# Substitutions in a minibinder against a chalcone isomerase domain-containing protein

The target was a chalcone isomerase domain-containing protein from Burkholderiales.

Target sequence, possibly a single domain: MTTRRTALTYVMHAALVSGAGGLAVEAHANTSAAAPGFVRTLLRGTPRLIGQHRFTYWGFEVYDASLWASAAFAPEDWAKQTLMLELRYLRDFKGTDIAQRSIDEMQGQRALTTNQKQNWAGVLQTLIPNVRNGERITGVYAPDKGMQLWHQDRALGEVTDTELAQRFFGIWLAPETSQRQLRQQLLAGAQL

Starting binder: QMSPLGLFFFRLILAALAKADSDDDDDDDDDDGFFLNKKEAKRFRKKYQRYLNGDKSAFEELEQ

All structures and effects on binding are a model's presumably reasonable guesses, not measurements.

## Helix 1 at target W58

Following F10W, predicted affinity increased over the starting design. Both the old and new rings lay against target W58, and the binder shifted its position. The larger indole may have suited that arrangement, though the contacts gave no clear reason. This variant became the parent sequence.

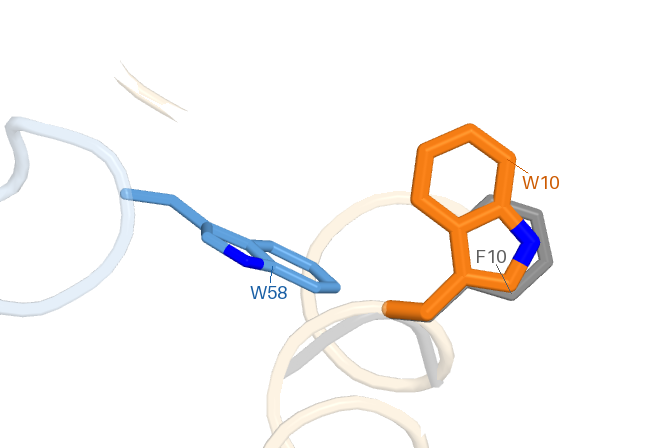
F10W beside target W58, with the old side chain gray, the new one orange and the target blue. Throughout, dashed lines are the polar contacts of just the one model drawn; a bond that most other predictions lack is treated as absent in the text.

## The target loop around R91

F34I was worth a look, because it greatly impaired predicted binding. Binder F34 had rested against target D92, F93, K94 and N130, whereas the variant could not be placed reliably. A smaller, branched side chain probably could not replace the flat ring. The parent sequence was kept.

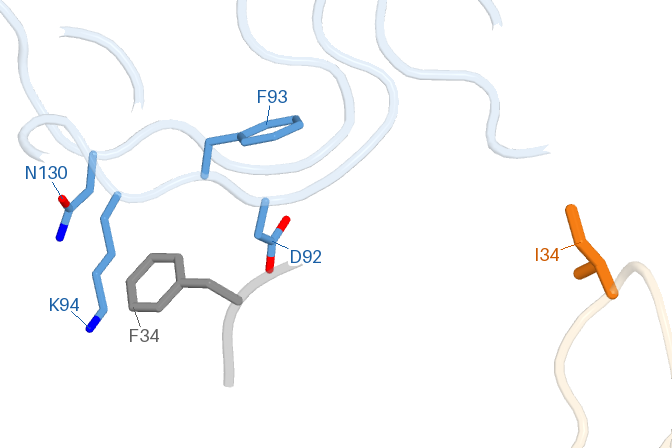
F34I overlaid on the parent's pose, with target D92, F93, K94 and N130.

The binder bearing E40R fell far short of the parent sequence in the predictions and was dropped. E40, in helix 2, had formed a salt bridge with target R91, and the variant had no convincing binding mode. Reversing the charge likely turned attraction into repulsion.

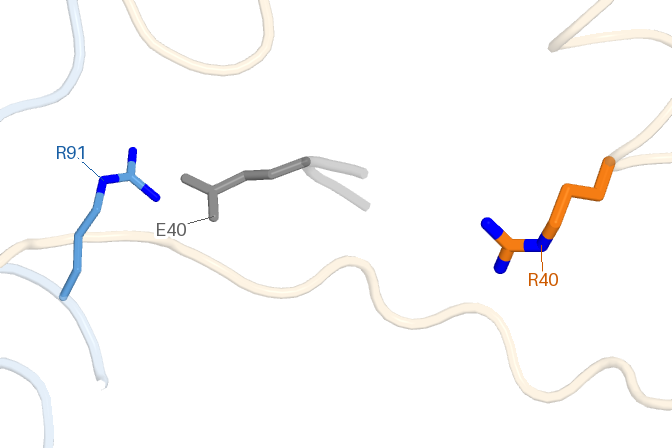
E40R overlaid on the parent's pose, with target R91.

There was reason to expect that L7Q, D32G and F35R together made binding stronger. In the binder's loop, R35 gave up the phenylalanine's packing against target F60, R91 and F93, kept the backbone hydrogen bond to R91 and gained a salt bridge with D92, despite the like charge of target R132 nearby. The binder shifted, and its F34 traded packing against target D92, K94 and N130 for F60 and R91, apparently filling the vacated space.

Binder G32 only grazed target K94 and R132, and position 7 made no lasting contact before or after. No substitution could be credited alone, and all three entered the parent sequence.

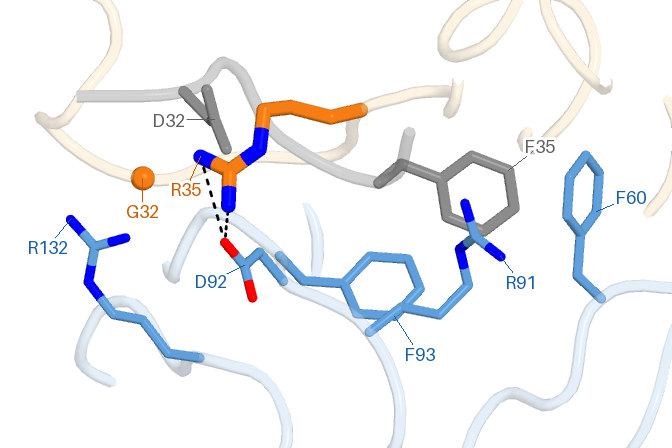
F35R and D32G with target F60, R91, D92, F93 and R132.

## Helix 1 and the binder's loop

With P4S, predicted affinity stayed about level with the parent sequence, which was retained. At the start of helix 1, serine hydrogen-bonded to target R101, which proline had only brushed. The bond may merely have replaced one with water.

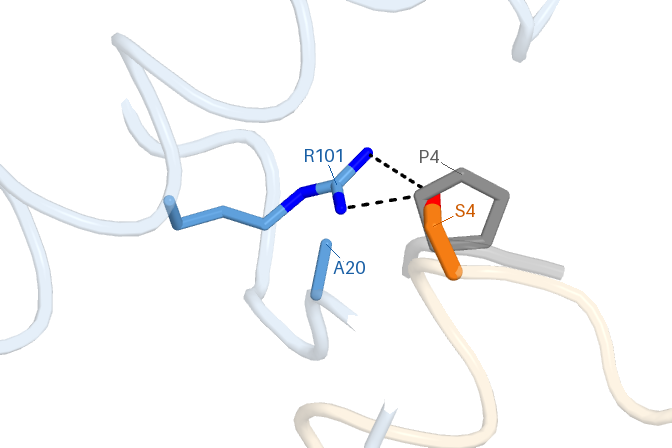
P4S with target A20 and R101, the old binder overlaid on the new pose.

F34W merited attention for sharply weakening modelled binding, and was discarded. Tryptophan still met target F60, R91 and F93, but the backbone-to-backbone bond with target D92 gave way to a different hydrogen bond to that residue's backbone. As the binder moved, its F8 gained target F93, while its F9 lost target F60 and its E63 lost target W58. The site seemed to fit phenylalanine better than a bulkier ring.

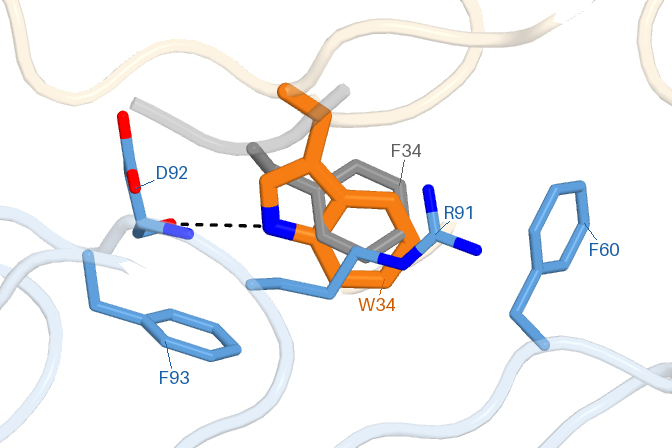
F34W with target F60, R91, D92 and F93, the old binder overlaid on the new pose.

The variant carrying S3I, F8L and G33R was predicted to perform far below the parent sequence and was set aside. Its placement was uncertain. Previously, S3 had hydrogen-bonded to target Y57, F8 had leaned on target D97 and R101, and G33 had skimmed target D92, F93 and K94. Losing the hydroxyl, the ring or glycine's flexibility could each have mattered.

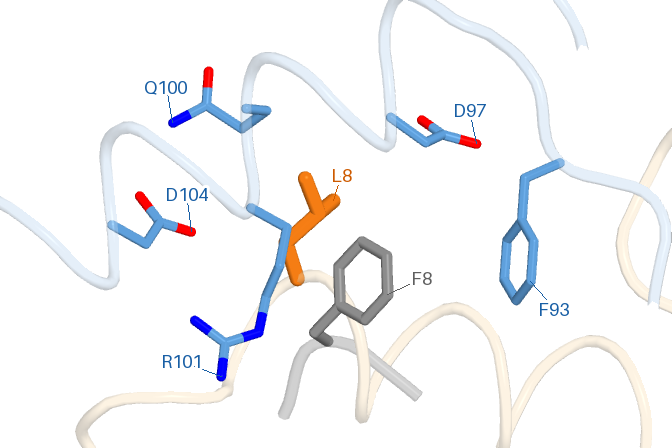
F8L with target F93, D97, Q100, R101 and D104.

F8Y, F34G and L62M were expected to make binding much weaker and were not kept. No dependable complex emerged. Glycine removed the ring that had covered target F60, R91 and F93, a plausible cause given the earlier results at binder position 34. Changes to F8's packing against target D97 and R101, or L62's against target W58, may also have contributed.

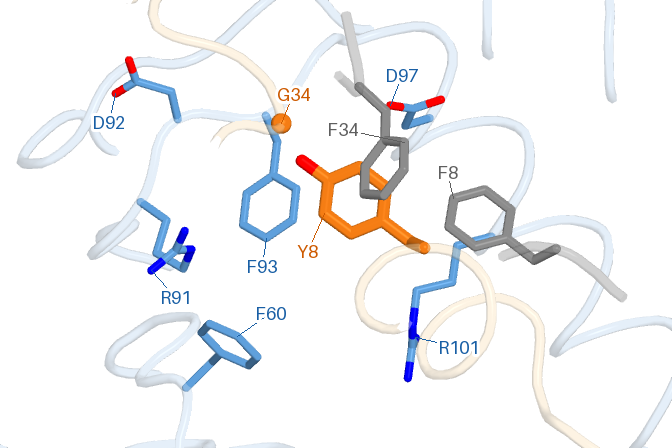
F34G and F8Y with target F60, R91, D92, F93, D97 and R101.

After F9W and R35N, computed affinity dropped steeply, so the parent sequence stood. W9 kept the same target neighbours: Y57, W58, F60, V62 and F93. Neutral N35 retained the backbone bond to target R91 but lost the salt bridge with D92. Binder S3 and E63 also lost their contacts with target Y57 and W58, respectively. Either crowding or the missing charge could have been responsible.

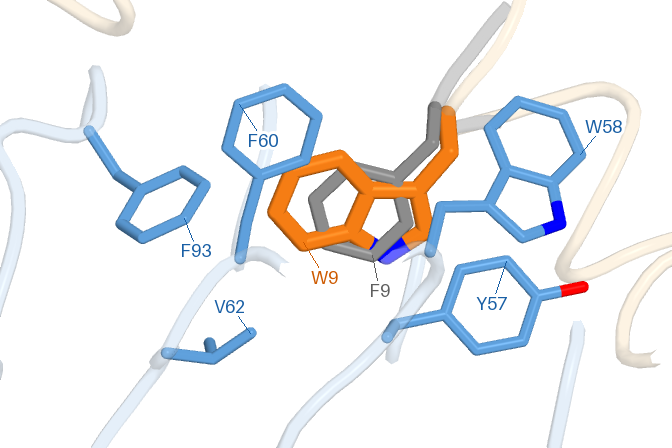
F9W with target Y57, W58, F60, V62 and F93.

P4R, L5D and D30E were of interest because together they severely impaired predicted binding. R4 reached target G108, D5 formed a salt bridge with target R101 and a hydrogen bond to Q179, and position 30 still had no stable partner. However, leucine's packing against target Y57 disappeared, and in the shifted binder F9 lost target W58 and R35 lost its bridge to target D92. The new polar contacts apparently did not repay these losses, and the variant was dropped.

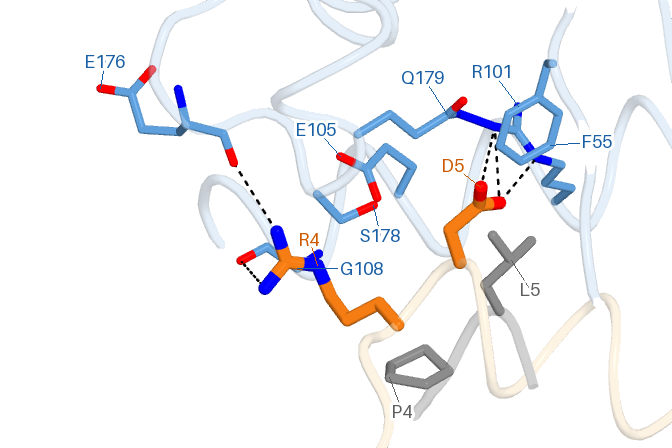
L5D and P4R with target residues including F55, R101, G108 and Q179.

## Around target Y57, W58 and F60

The binder bearing F34I, F44H and F59Y greatly underperformed the parent sequence in the model and was rejected. It had no trustworthy docked arrangement. Binder F34 and F44 had both touched target F60, while F59 in helix 3 had met target W58. F34I had already been harmful alone in an earlier parent, so the cost of the two more polar rings remained unknown.

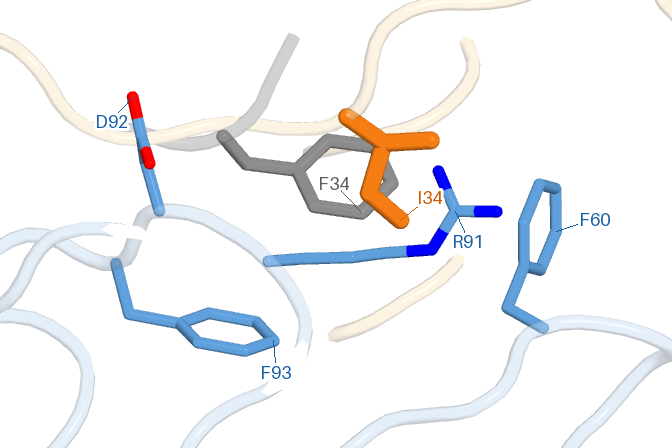
F34I with target F60, R91, D92 and F93.

There were grounds to expect much weaker binding from L12S with L36K, and neither was carried forward. The leucines had contacted target F93 and F60, respectively, and without them the binder's position was unresolved. A small polar residue and a charged one were probably poor partners for those rings.

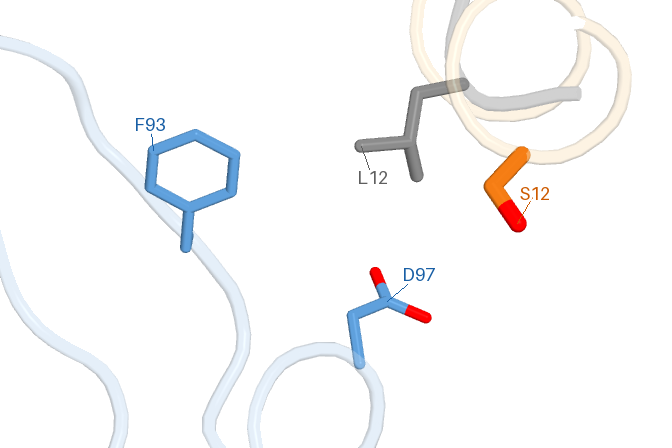
L12S overlaid on the parent's pose, with target F93 and D97.

Following S3V, L5Y and I13A, predicted affinity fell far below that of the parent sequence, which was kept. The model found no reliable fit. Valine removed the hydroxyl available to target Y57, tyrosine added bulk where leucine had met target Y57, R101 and Q179, and alanine shortened a side chain that had reached target W58 and F60. Their effects could not be separated.

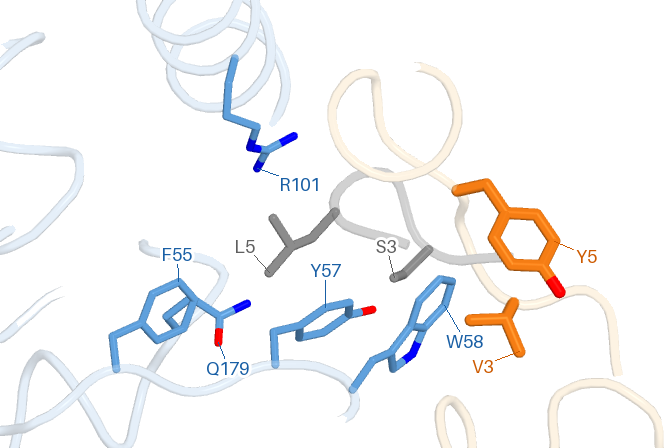
L5Y and S3V overlaid on the parent's pose, with target F55, Y57, W58, R101 and Q179.

L36I deserved a look, as it greatly reduced predicted binding. This loop residue still touched target F60, but the binder moved. Its M2 lost target W58, and its S3 and L5 lost target Y57. New contacts from binder F8, I13 and D30 to target Q100, Y57 and R132, respectively, did not compensate. Branching closer to the backbone may have altered how the loop sat. Leucine was retained.

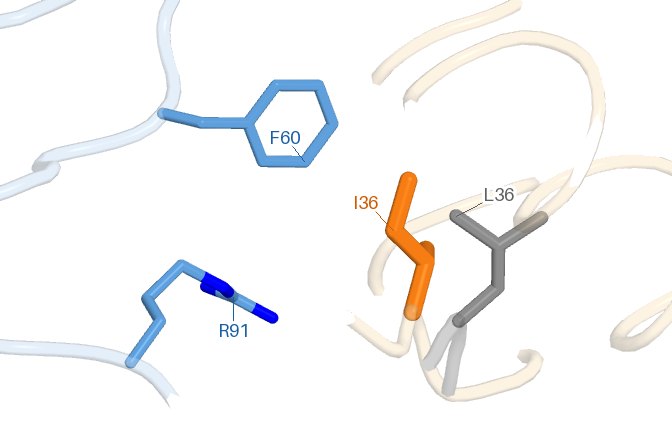
L36I with target F60 and R91.

The variant with G6F, F8Y and F34E fared far worse than the parent sequence in the predictions and was abandoned. No credible bound structure was found. G6 had made a backbone hydrogen bond to target Y57, perhaps leaving little room for a ring. Tyrosine added a hydroxyl to the ring that had met target D97 and R101, and glutamate put a potentially repulsive charge at a position bordering target D92.

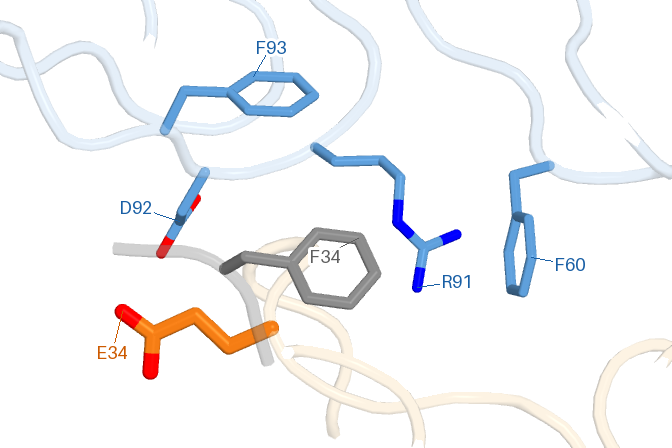
F34E with target F60, R91, D92 and F93.

W10Q with D31E was expected to make binding stronger, and both were adopted. Q10 still lay against target W58, and E31 lightly touched target K94 as well as N130. Binder F8 gained target F93 and binder E63 hydrogen-bonded to target W58, while binder L5 lost target Q179. Position 10 thus appeared not to require a ring, although neither substitution was tested alone.

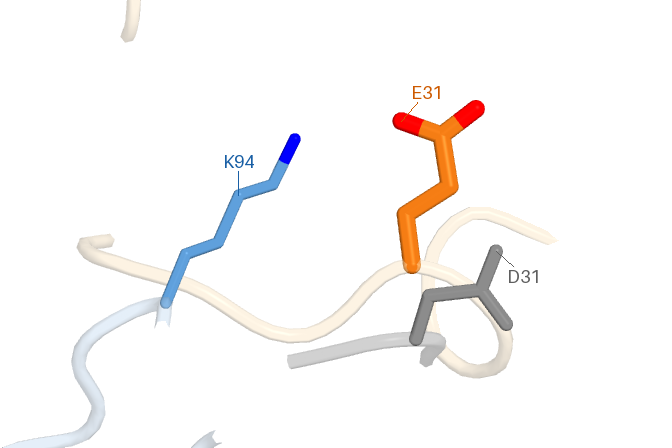
D31E with target K94.

## The whole interface

The best design carried L7Q, F10Q, D31E, D32G and F35R. It was predicted to bind far better than the starting design, with a confidently modelled interface.

Final sequence: QMSPLGQFFQRLILAALAKADSDDDDDDDDEGGFRLNKKEAKRFRKKYQRYLNGDKSAFEELEQ

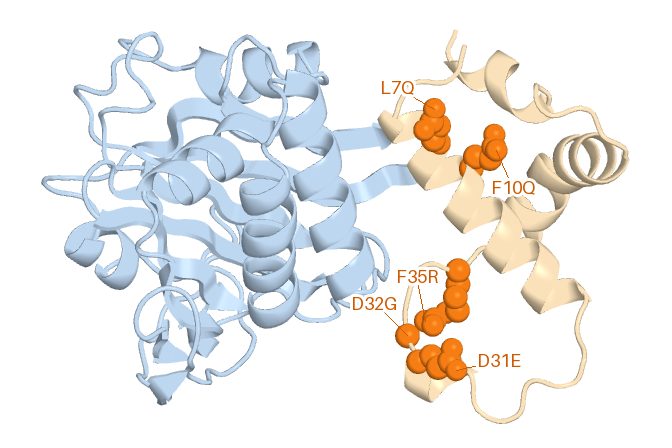
The final complex, with the target pale blue, the binder pale orange and side chains differing from the start as orange spheres.

The predictions favored hydrophobic cover for the target's aromatic Y57, W58, F60 and F93. Binder L5, F8, F9, L12 and I13 supplied it from helix 1, F34 and L36 from the loop, and F44, F59 and L62 from the other helices. The evidence was clearest for phenylalanine at 34 and leucine at 36, where even conservative single substitutions were costly. The others were changed only in combination.

Around that core, the favored designs paired an acidic E40 with target R91 and a basic R35 with target D92, and kept small S3 and G6 hydrogen-bonded to target Y57. Binder positions 4, 7, 10, 31 and 32 tolerated some change. The predictions argued against resizing the ring at 34, moving the branch at 36, reversing the charge at 40, or giving up helix 1 packing for extra polar contacts.